# Reshaping a nanobody against an SprT-like protein

Our starting design was a nanobody, modelled with its binding loops against a helix and the adjoining loop of an SprT-like domain-containing protein from Candidatus Curtissbacteria. All the structures and changes in binding were computed, and none was confirmed by measurement.

The target: MRSDQWLEDKLDFLLRKYFANVKIKEPIEIKWGRNAKYRFGSIKLLKPRGLKFITKRSKPQKSIVTITSMFKDEKIPVAVVEYTIAHELCHYSHGFSSSNKRLFRHPHHGGVINQELTQRGAEELIAPFKTWLKSYRAKIRERRIKF

The starting nanobody: QVQLQESGGGLVQAGGSLRLSCAASGGTRRLSIMAWFRQAPGKAREFAAGIRIRSGATDYEDSVKGRFTISRDNAKNTMYLQMNSLKPEDTAVYYCAAGENYNVDAPFEEDDFFYWGKGTQVTVSS

Here is the predicted structure of the unmutated complex.
Amino acid sequence: MRSDQWLEDKLDFLLRKYFANVKIKEPIEIKWGRNAKYRFGSIKLLKPRGLKFITKRSKPQKSIVTITSMFKDEKIPVAVVEYTIAHELCHYSHGFSSSNKRLFRHPHHGGVINQELTQRGAEELIAPFKTWLKSYRAKIRERRIKF
Amino acid sequence: QVQLQESGGGLVQAGGSLRLSCAASGGTRRLSIMAWFRQAPGKAREFAAGIRIRSGATDYEDSVKGRFTISRDNAKNTMYLQMNSLKPEDTAVYYCAAGENYNVDAPFEEDDFFYWGKGTQVTVSS
């Protein structure tokens, strides 16, 4: 089972390797979420409740990346987890769930994410993710028809 | 959550020396940059010295080059500022700051720092 530390190490690795030129406007945290079977990752910006409750000398908001706990299973390829995190970091850089300027009307606008991953040198994550996803979708359809 | 605690400030005569310390605690794992900023009375806070945690690369504001030396003890998560040949113009509150910037060639910018200490007063008398 992949640990919390393993997941944090992956975030650090991806930020340094592929996202070094992205302005980090607030701390980015990462955690395992529920065992979601369809939504593998998400990112949200947590704003403090009113500035009156937060210390005045620190930036009080943070962005939280949540990854499905289904990916704690080491049978899931590492590249699949890395792709999922990198996908959320692309949203961060585009201004979704971050203080960065919003660059697109919708977070899942077409091929923008995979184009950005390619430009960042992370294209090596795309094919393994697509291959795994195809197999995974077939497995889920098989379960539903066994009924 | 990261917490920063400065120490080592005080009163010193011109030409003297002080060493400031900044102890970092909490979730310090992803901090990539640390710096000292200073604020003289009635003036804006300004960059004084910065260090990149992994490489150890440093940078200094021009007025302190050759007199100030920033360093870090990685085992203790503690940053230091050795201040030599102090001048009355160095009188300020000195703030420890920490943040993230993974671009090793980028200059240190104040908005890259998320965490700030309370500051320590340095007073240089003539």

Numbering ran sequentially along each chain, without an antibody scheme. In the binder's CDR1, R29 paired with target D9, and R30 lay against target L11 and D12. In CDR2, R54 rested on target R16. CDR3 placed Y102 against target L15, R16, A20 and I24, F114 along target I24 to P27, and E109, D111 and D112 around target K23.

Each variant carried substitutions in the binder and was compared with the baseline, the best design up to that point.

## Y102D and D111W

From what the model said, Y102D with D111W likely diminished binding greatly. No reliable pose emerged. Aspartate presumably could not replace a ring on the target's largely nonpolar patch, and tryptophan could not keep the salt bridge to target K23.

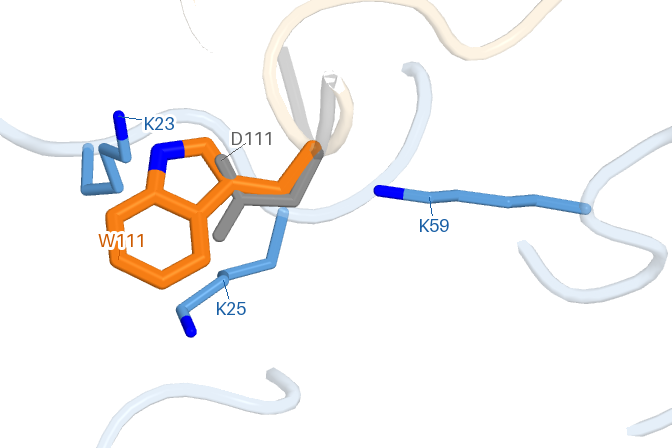
D111W on the earlier pose near target K23, K25 and K59, with the old side chain gray, the new one orange and target residues blue. Each close-up shows one of several predicted models, with close polar atoms joined by dashes; the discussion ignores those that don't recur across predictions.

## L31I and S32P

L31I with S32P was likely far more favorable for binding, and became the baseline. Neither CDR1 position touched the target steadily, before or after, though binder E100 gained a hydrogen bond to the backbone of target I28. Proline may have stiffened the loop, but the contacts hardly explained so large a gain.

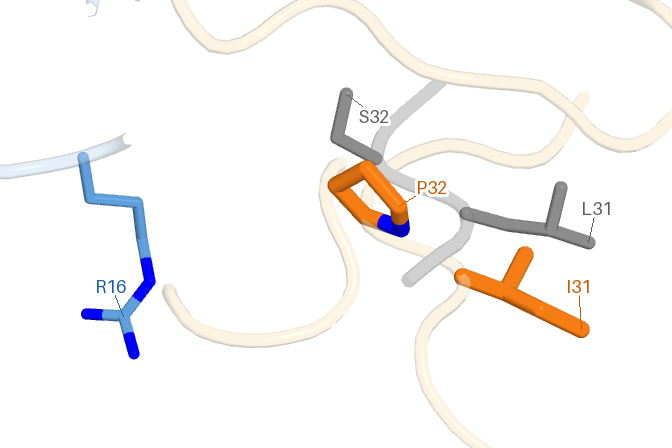
L31I and S32P, with target R16.

## Y102F and D112S

With Y102F and D112S, the binder was predicted to grip far more loosely, and had no convincing pose. Phenylalanine kept the ring without its hydroxyl, while serine removed a charge facing target K23. Either loss could have been responsible.

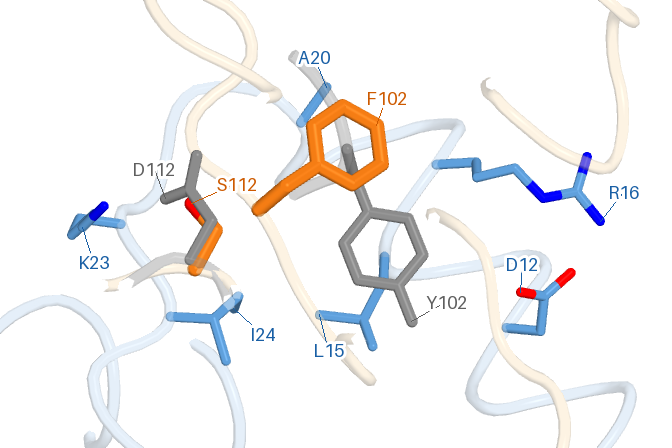
Y102F and D112S on the earlier pose, with target D12, L15, R16, A20, K23 and I24.

## E100Q and E110L

The model suggested that E100Q with E110L enhanced binding, and both were carried forward. Q100 kept glutamate's contacts with target I24 and I28, while position 110 still made no steady contact. Binder Y102 gained a hydrogen bond to target D12, although R30 and R54 lost contacts. Shedding negative charge near an acidic target surface may have helped.

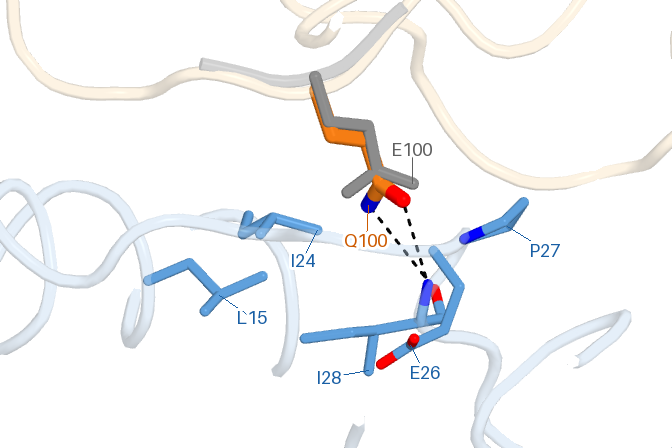
E100Q, with target L15, I24, E26, P27 and I28.

## R29K, D112L and F114Y

R29K, D112L and F114Y together were likely very detrimental to binding. K29 lost a backbone hydrogen bond to target E8, and Y114 no longer reached target I24. L112 could only lean on target K23, and binder D111 lost its salt bridge there too, suggesting that the neighboring acids supported each other.

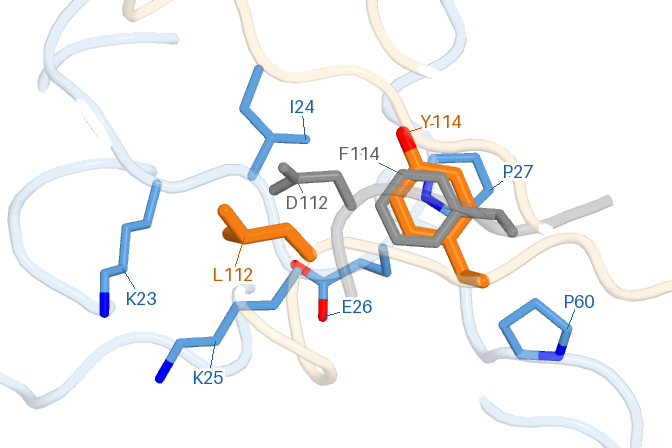
F114Y and D112L, with target K23, I24, K25, E26 and P27.

## R54K and F114D

Once R54K and F114D were made, the predicted grip was much weaker, and the model could not place the binder reliably. Lysine kept the charge at 54. The more drastic change, and likelier cause, was putting a small acid where a ring had covered target I24 to P27.

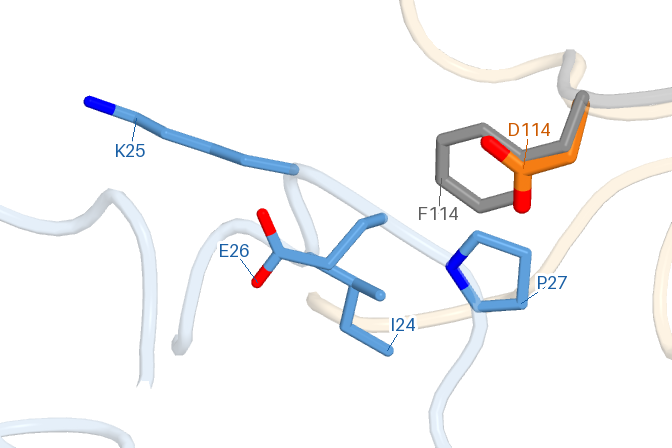
F114D on the earlier pose, with target I24, K25, E26 and P27.

## I31L, P32S and Q100Y

By the model's account, I31L, P32S and Q100Y improved binding, giving a new baseline. CDR1 regained its original sequence, with 31 and 32 still making no steady contact. Y100 gave up the hydrogen bond to target I28 but covered both I24 and P27, a nonpolar surface suited to a ring. Binder R29 and R30 gained salt bridges to target E8 and D12, and R30 again bonded to the I28 backbone.

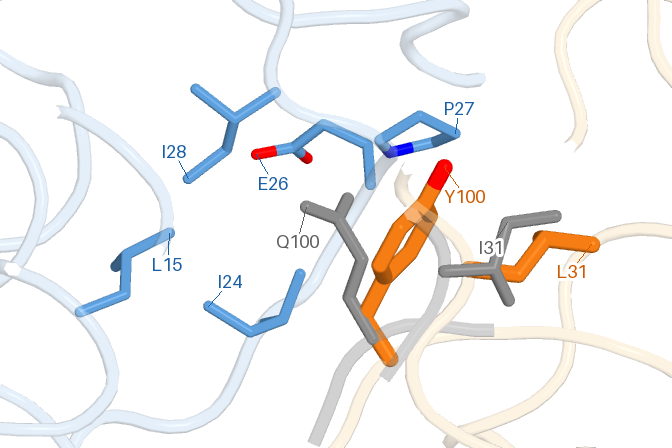
Q100Y and I31L, with target L15, I24, E26, P27 and I28.

## R54W and N103I

R54W with N103I was likely detrimental to binding. W54 still lay on target R16, now without a like charge. I103 touched target N21 but lost the backbone hydrogen bond to target A20. Perhaps the branched side chain disturbed the loop, outweighing any relief from repulsion.

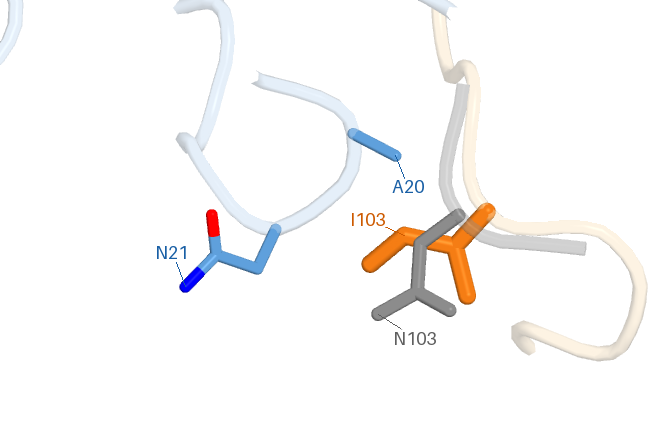
N103I, with target A20 and N21.

## R54H and Y102D

With R54H and Y102D, the expected grip was far looser, and no dependable pose remained. Histidine shortened the side chain facing target R16. Aspartate removed the ring at 102 and put an acid near target D12, where tyrosine had made a hydrogen bond, a plausible source of repulsion.

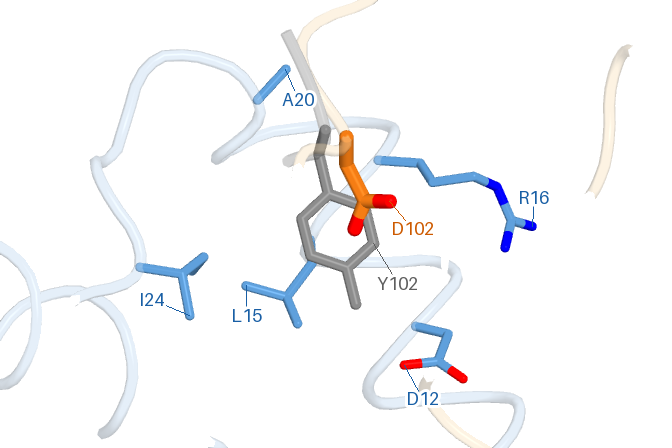
Y102D on the earlier pose, with target D12, L15, R16, A20 and I24.

## R29T, Y100R and D111G

The model indicated that R29T, Y100R and D111G sharply reduced binding. The pose shifted. T29 lost the salt bridges to target E8 and D9, G111 lost the one to target K23, and R100 kept target I24 but not P27. Both charge pairing and packing suffered.

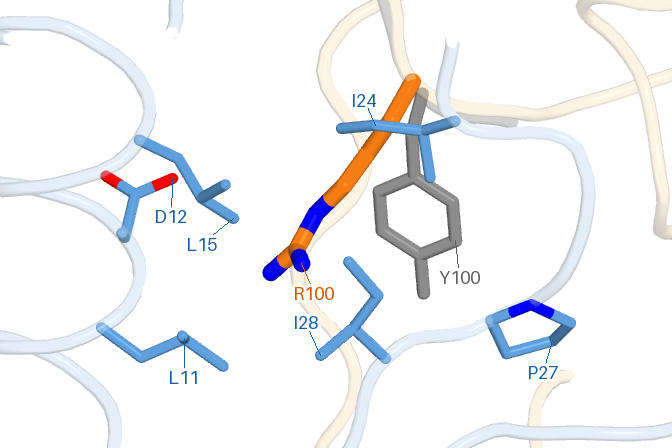
Y100R, with target L15, I24, P27 and I28.

## Y102A, F114R and Y115E

Y102A, F114R and Y115E were likely highly damaging to binding, leaving no credible pose. Y115 had only grazed target P27, so losing the two well-packed rings at 102 and 114 probably mattered more.

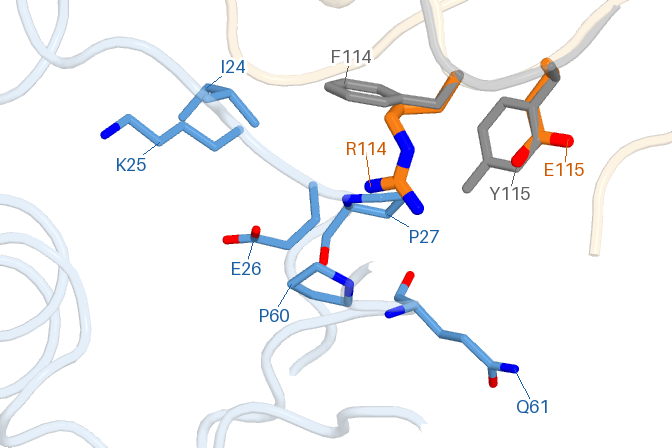
F114R and Y115E on the earlier pose, with target I24, K25, E26 and P27.

## Y100F and D111T

With Y100F and D111T, the binder was predicted to grip about as tightly, and the baseline stayed. F100 covered target I24 and P27 just as tyrosine had, while T111 replaced the salt bridge to target K23 with a hydrogen bond. Apparently neither the hydroxyl at 100 nor the charge at 111 was essential.

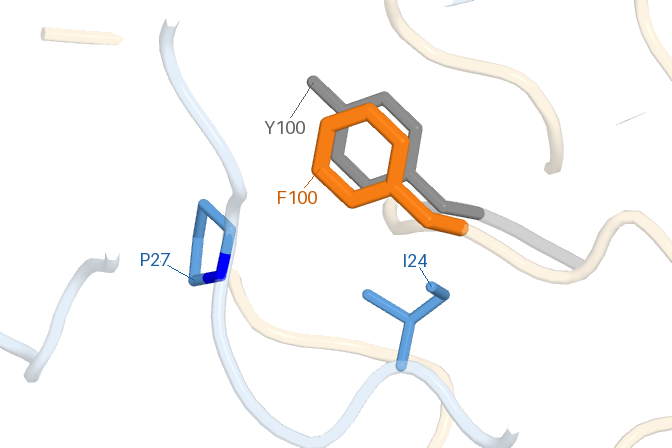
Y100F, with target I24 and P27.

## Y100Q, D105N and L110E

According to the model, Y100Q, D105N and L110E weakened binding greatly. Q100 recovered the hydrogen bond to target I28 but lost P27. Binder R29 and R30 lost contacts with target E8, and R30 now paired with target E29. Positions 105 and 110 made no steady contact, so any effect of theirs was probably indirect.

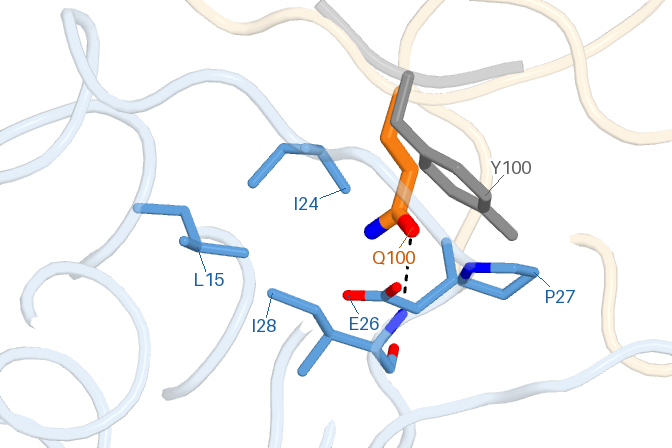
Y100Q, with target L15, I24, E26, P27 and I28.

## R30N, Y102R and D111G

R30N, Y102R and D111G were likely very unfavorable for binding, and the model settled on no pose. Together they removed the salt bridges to target D12 and K23 and the ring over target L15, so blame could not be divided.

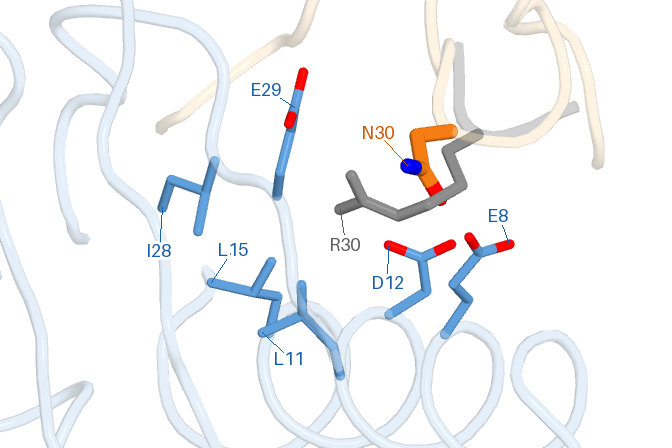
R30N on the earlier pose, with target E8, L11, D12, I28 and E29.

## R30K and Y102R

Given R30K and Y102R, the predicted grip was again far looser, with no trustworthy pose. Keeping D111 and a positive charge at 30 was not enough. Arginine at 102 may have been ill suited to a nonpolar patch flanked by target R16.

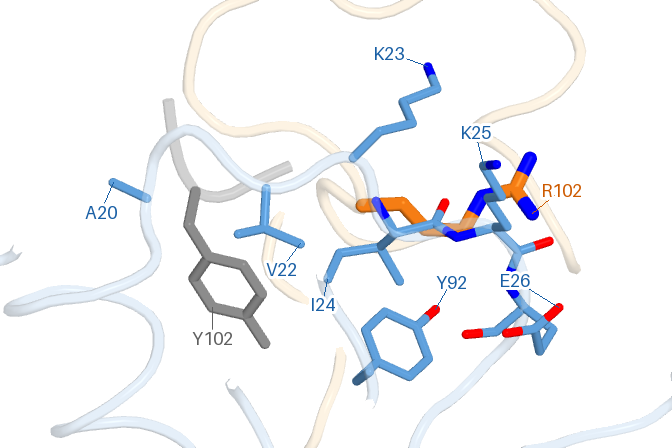
Y102R on the earlier pose, with target A20, V22, K23 and I24.

## E109D, D112P and Y115F

The model implied that E109D, D112P and Y115F cut binding substantially. Neither the shorter D109 nor P112 held target K23, while F115 still only brushed target P27. The pose moved, and binder Y102 and N103 lost target A20, perhaps because proline had reshaped CDR3.

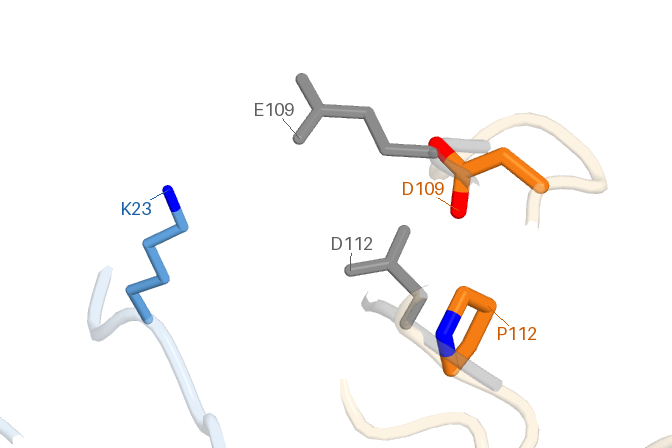
E109D and D112P, with target K23.

## Y100N, N103H and D112N

Y100N, N103H and D112N were likely strongly detrimental to binding. H103 kept the backbone bond to target A20 and added contacts with target N21 and K23. However, N100 lost the packing on target I24 and P27, and N112, similar to aspartate in shape but uncharged, scarcely reached K23.

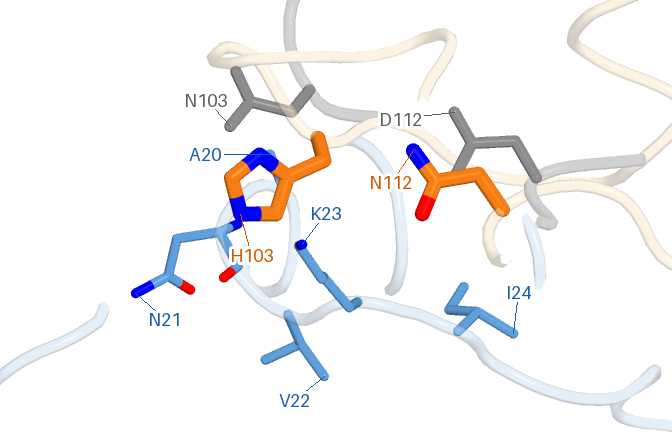
N103H and D112N, with target A20, N21, K23 and I24.

## What this target wanted

The best design came from the I31L, P32S and Q100Y variant. It differed from the start only by E100Y and E110L, and was predicted to bind far better, with a confidently modelled interface.

Its sequence: QVQLQESGGGLVQAGGSLRLSCAASGGTRRLSIMAWFRQAPGKAREFAAGIRIRSGATDYEDSVKGRFTISRDNAKNTMYLQMNSLKPEDTAVYYCAAGYNYNVDAPFELDDFFYWGKGTQVTVSS

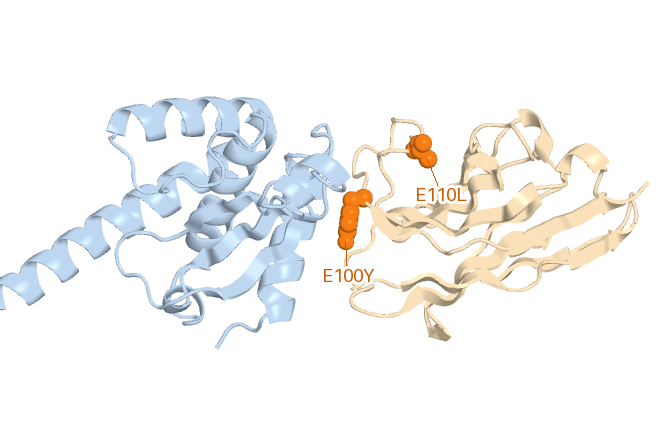
The final complex, with the target pale blue, the binder pale orange and the side chains that differ from the start as orange spheres.

Because substitutions always came in groups, lessons about single positions remained inferences. The predictions favored aromatic rings on the target's nonpolar surface: tyrosine or phenylalanine at binder 100, tyrosine at 102 and phenylalanine at 114. Every variant that replaced Y102 lost its pose.

Around those rings, they favored complementary charges: binder R29 and R30 against target E8, D9 and D12, and binder E109 and D112 against target K23, with aspartate or threonine at 111. They also favored keeping binder N103, with its backbone bond to target A20, and the best design retained R54 and L110.

The changes to avoid, by these predictions, were small or charged replacements for the rings, loss of the acid at 112, and shorter side chains in place of the CDR1 arginines.